# Substitutions in a minibinder against phospholipase D

Target, phospholipase D: MLFCYMGMIIDGKTAYILTANMTLSALGGSSSTTNREYGIVDTNAQDVQGAIDIFNADWDRKDVQVNGSNLVVSPINSRDAFLSLINGAQKSLIVEAEEMQDQQVEQALINAVKRGVAVQVVLPQPQSGSDSNQQGIDTITNGGVKVRESSKLYMHAKMMVADSQKAFVGSENISTASFERNRELGVIIADGNVINTLQQTFQQDWNDSRGS

Starting minibinder: MKIDWESRKIKTKEELKKFLNEELPEIVKENDGEAKVKLEFEIEGKKILLKINAYKLKDGSLFAPVILEVDGKKARMFLPSDNFLKNLESLIE

Folding the sequences together gives this model.
């Protein structure tokens, strides 16, 4: 199992859930001129305990359950949480992702378009070599998903907002490895202020990005 | 595989950095890819206990869940982090 977990738990009371490398100063939207990143400060007691349980299991190399929290944890529940969020969308779905390389999530995005959901996805412009996302981009674009590629900053975020009401932020790429093999951590969010911030940041990234 | 705790005294940030970057990877290599390490040190009058469970991943990189205690206040985090030393310093303050 590759550990891609980017988090910190302080005093058993606060969990920091990040799309980037850990810093105590890395909160909210990215301040980097090179990357889009998000960080969540989570004080929900069930989420904090869930994060502690995952840490202890990884410390002891034991299996762990994530019941009773809003945590999205690879390889335990992450694809199912992504599919649940996408399949539950009725009006709109915005996505910022570093990778688009999972057939089940790609099909779920297409199915959302078929239901009449406005689906918008921002992915990074390729930095070098061939674009490992190109097949995923072609697949969802052919299915009616609106895709743009970010060039003003590197899209390193892993974020979705459904219907302006429910969001995901975490380390999970839309890829088989990130859902099935890696340790990843994210959270489902229903806080309206957080969601508004995510949507405002997405709108800026969308306006700055180009169609694929 | 469990390895007995290895306790060391660290007095400076430079000694901590040298341990984390140079010595810990060798300890992990010498112990069949896994090491549990306990470090005790004092910086600016605060007593610090650092517990590390480090192991080598298949790609050769080091993964290490870490427990940090500063006068009883506990944090759980991972090594290596680009900002680990900065995070440690802010928890001391």
């Amino acid at each position: 199992m590759l550990f891609c977990y980017m988090g910190m738990i302080i005093d058993g009371k606060t969990a920091y859930i990040l799309t980037a490398n850990m810093t105590l100063s890395a909160l909210g939207g990215s301040s980097s001129t090179t990357n889009r990143e998000y960080g969540i400060v989570d004080t929900n007691a069930q989420d904090v305990q869930g994060a502690i349980d995952i840490f202890n299991a990884d410390w002891d190399r034991k299996d762990v359950q994530v019941n009773g929290s809003n945590l999205v944890v690879s390889p335990i529940n992450s694809r199912d949480a992504f599919l649940s969020l996408i399949n539950g969308a009725q009006k709109s779905l915005i996505v910022e992702a570093e990778e688009m390389q999972d057939q089940q999530v790609e099909q779920a995005l297409i199915n959302a378009v078929k239901r009449g959901v406005a689906v918008q996805v921002v992915l990074p412009q390729p930095q070098s070599g061939s674009d490992s996302n190109q097949q995923g981009i072609d697949t969802i674009t052919n299915g009616g998903v609106k895709v743009r590629e970010s060039s003003k900053l590197y899209m390193h975020a892993k974020m979705m907002v459904a219907d302006s009401q429910k969001a995901f932020v975490g380390s999970e790429n839309i890829s088989t490895a990130s859902f099935e093999r890696n340790r990843e951590l994210g959270v489902i969010i229903a806080d309206g202020n957080v969601i508004n911030t995510l949507q405002q940041t997405f709108q800026q990234d969308w306006n700055d990005s180009r169609g694929s | 595989m469990k390895i007995d705790w290895e306790s060391r005294k660290i007095k400076t940030k430079e000694e901590l950095k040298k341990f984390l970057n140079e010595e810990l990877p060798e300890i992990v290599k010498e112990n069949d890819g896994e090491a549990k390490v306990k470090l005790e040190f004092e910086i600016e009058g605060k007593k610090i206990l650092l517990k590390i469970n480090a192991y080598k991943l298949k790609d050769g990189s080091l993964f290490a869940p870490v427990i940090l205690e500063v006068d009883g206040k506990k944090a759980r985090m991972f090594l290596p982090s680009d900002n680990f030393l900065k995070n440690l310093e802010s928890l001391i303050e």

All structures and binding outcomes described here were computed rather than measured.

## The binder's strands and flanking contacts

The first candidate, L57R + F78S, ranked worse than the starting design, which remained the current lead. Binder R57 gained a hydrogen bond to the backbone of target R181, and the pose shifted. At binder position 78, aromatic packing against target Y5 and F55 gave way to a backbone hydrogen bond with Y5, probably a poor exchange on a hydrophobic surface.

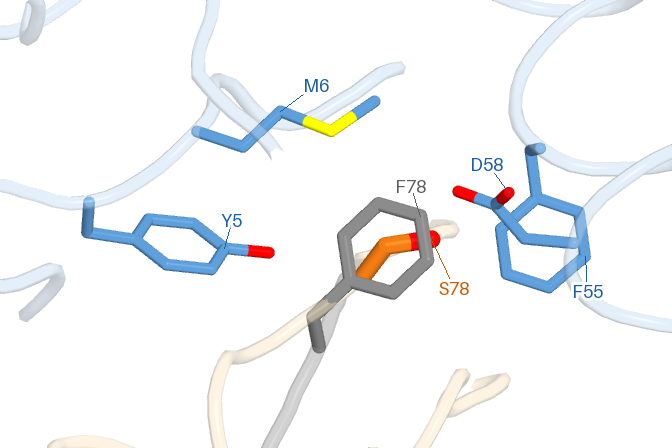
F78S near target Y5, M6, F55 and D58, with the old binder overlaid on the new pose (old side chain gray, new orange, target blue). The close-ups each come from a single predicted structure, whose polar contacts are dashed; the text follows the consensus of the predictions, so the two can differ.

D82H + N87I was predicted to be tolerated, without benefit. Binder loop position 82 lost a marginal contact with target N21, while helical I87 settled against target M22, a chemically compatible partner. Binder E34 stopped packing against target R61. The lead was unchanged.

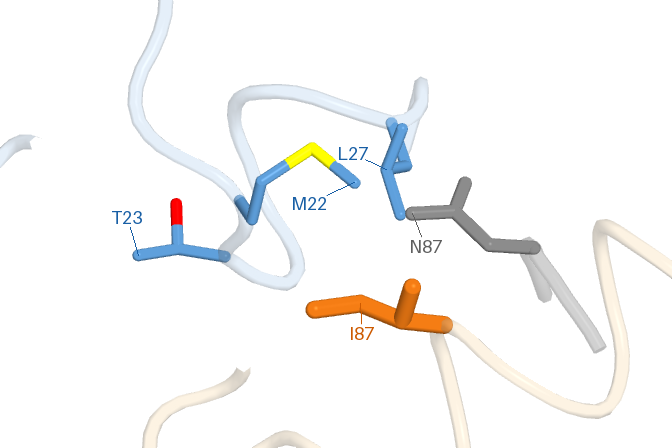
N87I near target M22, T23 and L27, with the old binder overlaid on the new pose.

W5F + K73Y ranked level with the lead and was not retained. Binder F5 lost the tryptophan's contact with target W59, and Y73 only grazed target D11, where lysine had formed a salt bridge. Neither original contact appeared essential.

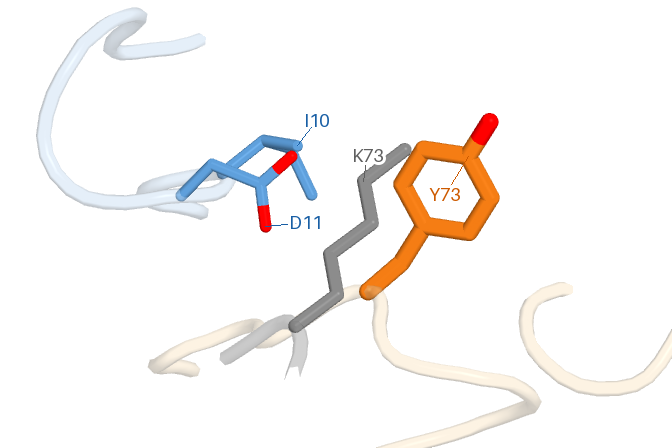
K73Y beside target I10 and D11.

N53K + K74E left the modelled interaction about as strong and was also set aside. Binder K53 stayed against target W59, trading a hydrogen bond to its backbone for a salt bridge with target D60. Binder position 74 bonded to target D11 through its backbone, which may explain its indifference to charge reversal.

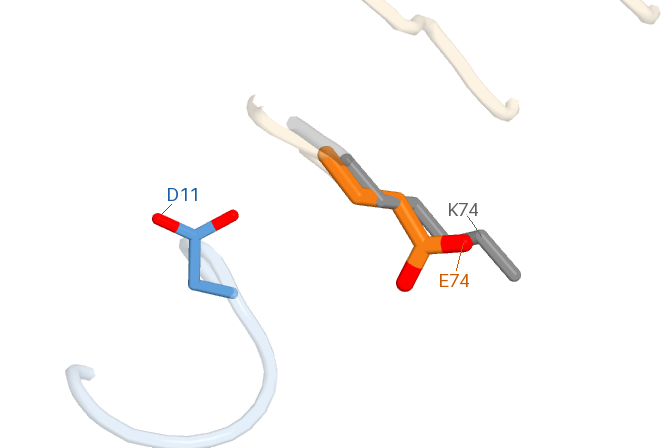
K74E beside target D11.

## The fourth and fifth strands and adjoining loops

With D59S + F63Y, the modelled interaction became much stronger, and this candidate became the current lead. Binder D59 had only skimmed target L2, whereas S59 paired its backbone with target R181 and hydrogen-bonded to target N182. Binder position 63 left target F3 to lie against target D58 and R183, adding a hydrogen bond to D58 that a phenylalanine ring cannot make.

In the shifted pose, binder L57 reached target N182 and R183, while binder K73 and K74 lost contacts with target D11. The new polar network plausibly drove the gain, although neither substitution was tested alone.

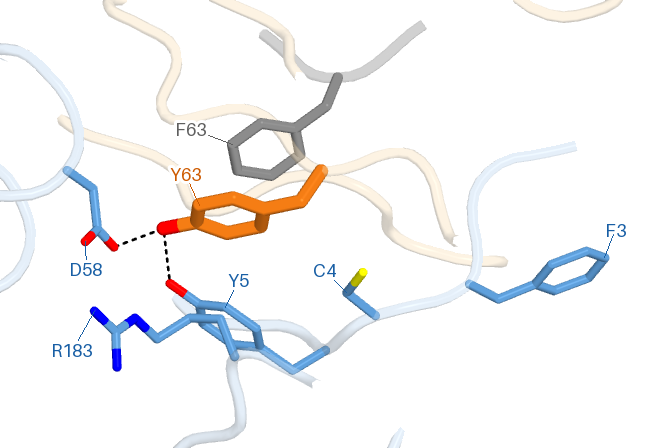
F63Y with target F3, C4, Y5, D58 and R183.

E69K + V70K was predicted to be neutral and was not kept. Neither fourth-strand position engaged the target before or after. As the pose moved, binder K74 recovered its backbone bonds to target D11 and binder S59 lost its backbone bond to target R181, changes that may have offset each other.

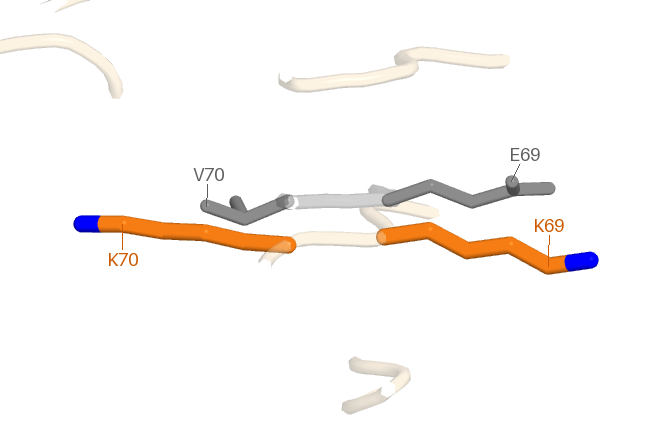
E69K + V70K, with no target residue near enough to draw.

F78Y + N83A was expected to reduce affinity sharply. Binder F78 had paired its backbone with target G7 and nestled among target G7, I9, I54 and F55. Y78 instead met target F3, Y5, F55 and D58, hydrogen-bonding to D58, while binder A83 closed on target N21. The pose shifted and binder L57 and K58 lost contacts, perhaps because a hydroxyl suited the nonpolar pocket poorly.

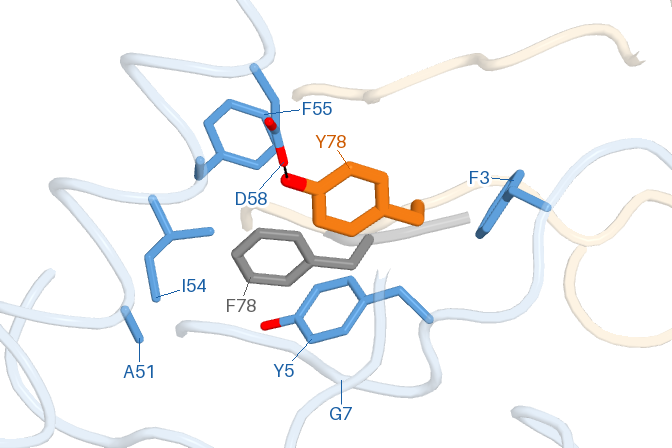
F78Y among target F3, Y5, G7, I54, F55 and D58.

S7E + S61K ranked better and became the current lead. Binder position 7 remained out of contact, and position 61 still only brushed target N182. The backbone of binder A54 gained a hydrogen bond to target R61, but contacts at the substituted sites did not explain the improvement.

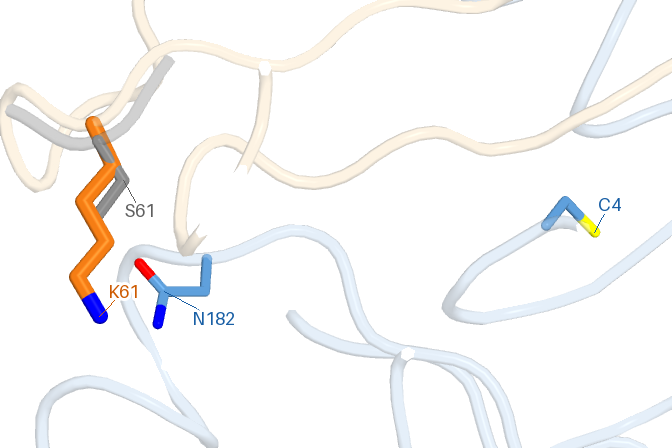
S61K near target C4 and N182.

## The second helix and the face opposite target W59 and R61

K51E + N87V was predicted to be severely damaging. Binder position 51 stayed against target W59, while position 87 moved from the fringe of target F3 and Y5 onto target M22. The pose changed, breaking the backbone bond between binder S59 and target R181. Glutamate may suit an aromatic neighbor less well than lysine, but its effect was not isolated.

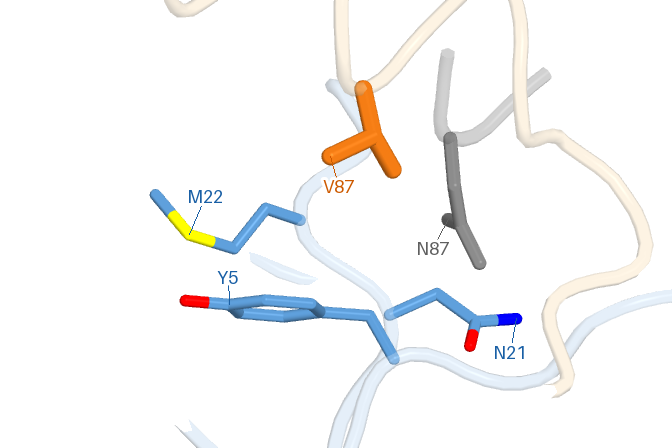
N87V with target Y5, N21 and M22.

Y55E + N87V ranked far below the lead. Binder E55 remained against target R61 and even added a salt bridge, while V87 again met target M22. Binder residues 57–59 lost contacts with target R181 and R183. The shared valine was a possible cause, though isoleucine had reached M22 without penalty in the starting background.

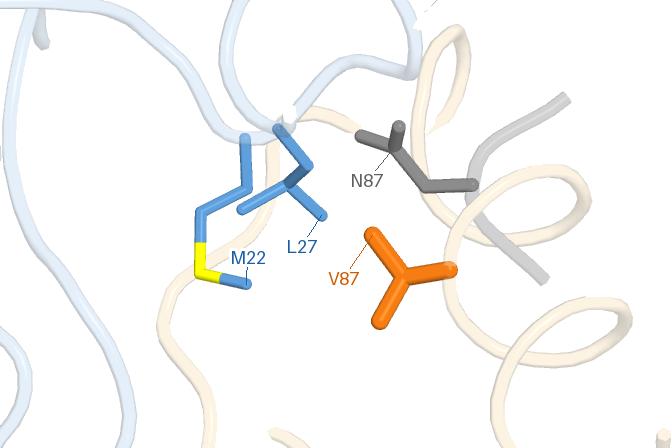
N87V near target M22 and L27, with the old binder overlaid on the new pose.

V66L + I67L made the modelled interaction much weaker. Binder position 66 remained peripheral, but L67 touched only target W59, where isoleucine had spanned target F55 and W59. Binder Y63 and F78 also lost contact with target M6 and I9, respectively. Side-chain shape therefore seemed to matter beyond hydrophobicity.

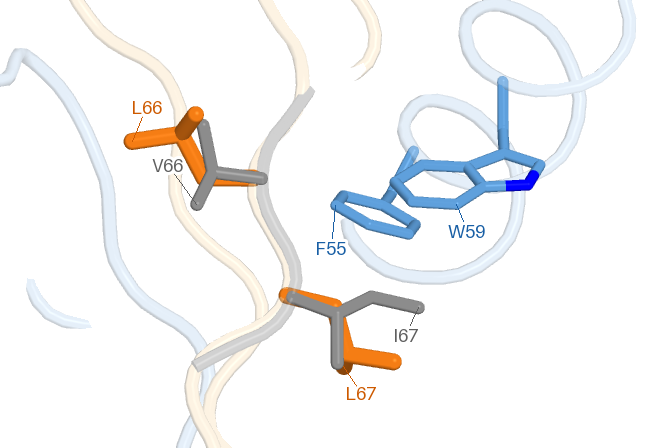
V66L + I67L opposite target F55 and W59.

## The sheet along target residues 5–10 and 55–61

L16Y + M77I was predicted to be advantageous and was carried forward as the current lead. Binder position 16, in the first helix, made no lasting target contact in either form. On the fifth strand, position 77 kept target M8 and exchanged target C4 for Y5. A β-branched isoleucine may have steadied this strand, although an indirect contribution from Y16 remained possible.

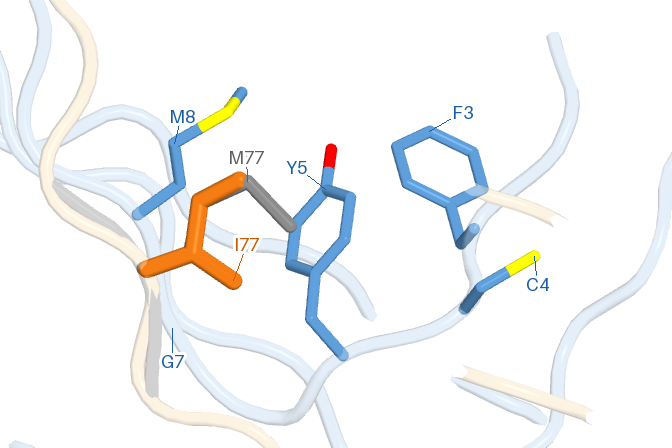
M77I alongside target F3, C4, Y5, G7 and M8.

E34R + N53D was expected to reduce affinity greatly. Binder E34 had formed a salt bridge with target R61, whereas R34 brought two positive charges together. Binder D53 made its own salt bridge to R61 but lost asparagine's hydrogen bond to the target W59 backbone. Repulsion probably contributed, along with lost packing between binder L57 and K58 and target residues 181–183.

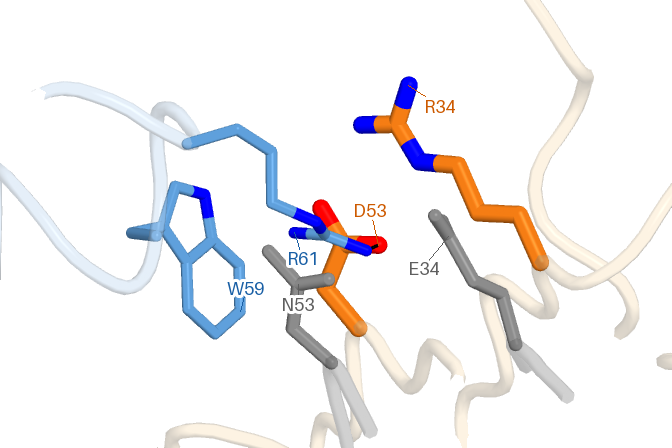
E34R + N53D around target W59 and R61.

F78V + E93K ranked far worse. Binder F78 had contacted target M6, G7, I9, I54, F55 and L185. Valine retained only F55 and lost the backbone bonds to M6 and G7 as the pose shifted. The binder's terminal position 93, previously free, made only glancing contact with target L27, so an underfilled pocket was the likelier cause.

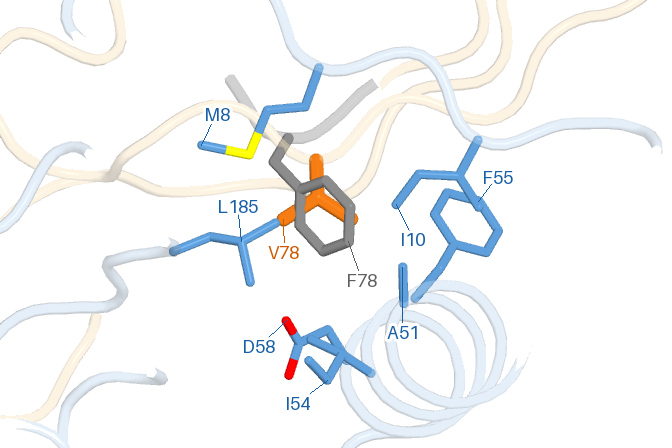
F78V among target M8, I10, A51, I54, F55, D58 and L185.

N53P + R76H was predicted to be highly damaging. Binder P53 still touched target W59 but, lacking a donor, could not hydrogen-bond to its backbone. Binder H76 kept target F55 but lost arginine's packing against target I9, and its backbone partner changed from I9 to I10. Binder F78 also lost its backbone bond to target M6, suggesting disturbed strand pairing in the shifted pose.

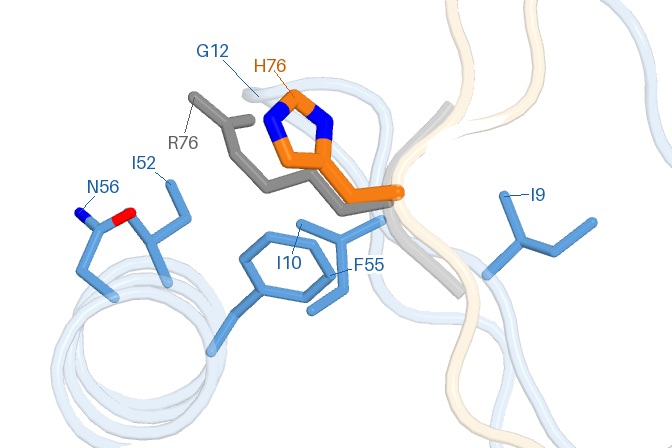
R76H near target I9, I10, G12, I52, F55 and N56.

## The whole interface

The best design carried S7E + L16Y + D59S + S61K + F63Y + M77I. It ranked far better than the start, and its interface was predicted with confidence.

Final sequence: MKIDWEERKIKTKEEYKKFLNEELPEIVKENDGEAKVKLEFEIEGKKILLKINAYKLKSGKLYAPVILEVDGKKARIFLPSDNFLKNLESLIE

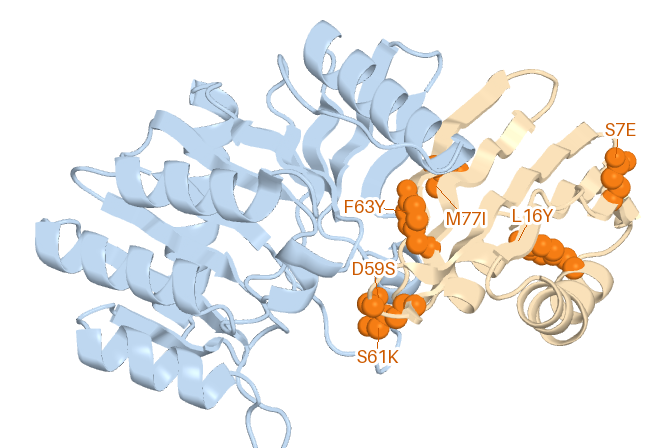
The final complex, with the target pale blue, the binder pale orange and side chains differing from the start as orange spheres.

The predictions favored a binder strand paired with target M6, G7 and I9, with R76 lying against target I9 and F55, a hydrophobic I77, and F78 filling the nonpolar pocket. Binder P65 and β-branched I67 covered target F55 and W59. Around target W59 and R61, the preferred binder offered an acidic E34, a basic K51, a hydrogen-bond donor at 53 and an aromatic Y55. A small polar S59 and a hydroxyl-bearing Y63, together with L57, engaged target D58 and residues 181–183.

The predictions disfavored candidates with a smaller or more polar residue at binder position 78, leucines at 66 and 67, arginine at 34, aspartate or proline at 53, histidine at 76, or valine at 87 combined with glutamate at 51 or 55. Because substitutions came in pairs, these individual preferences remained inferences. A new salt bridge alone did not ensure a predicted gain, and the best-ranked design combined close hydrophobic packing with backbone pairing.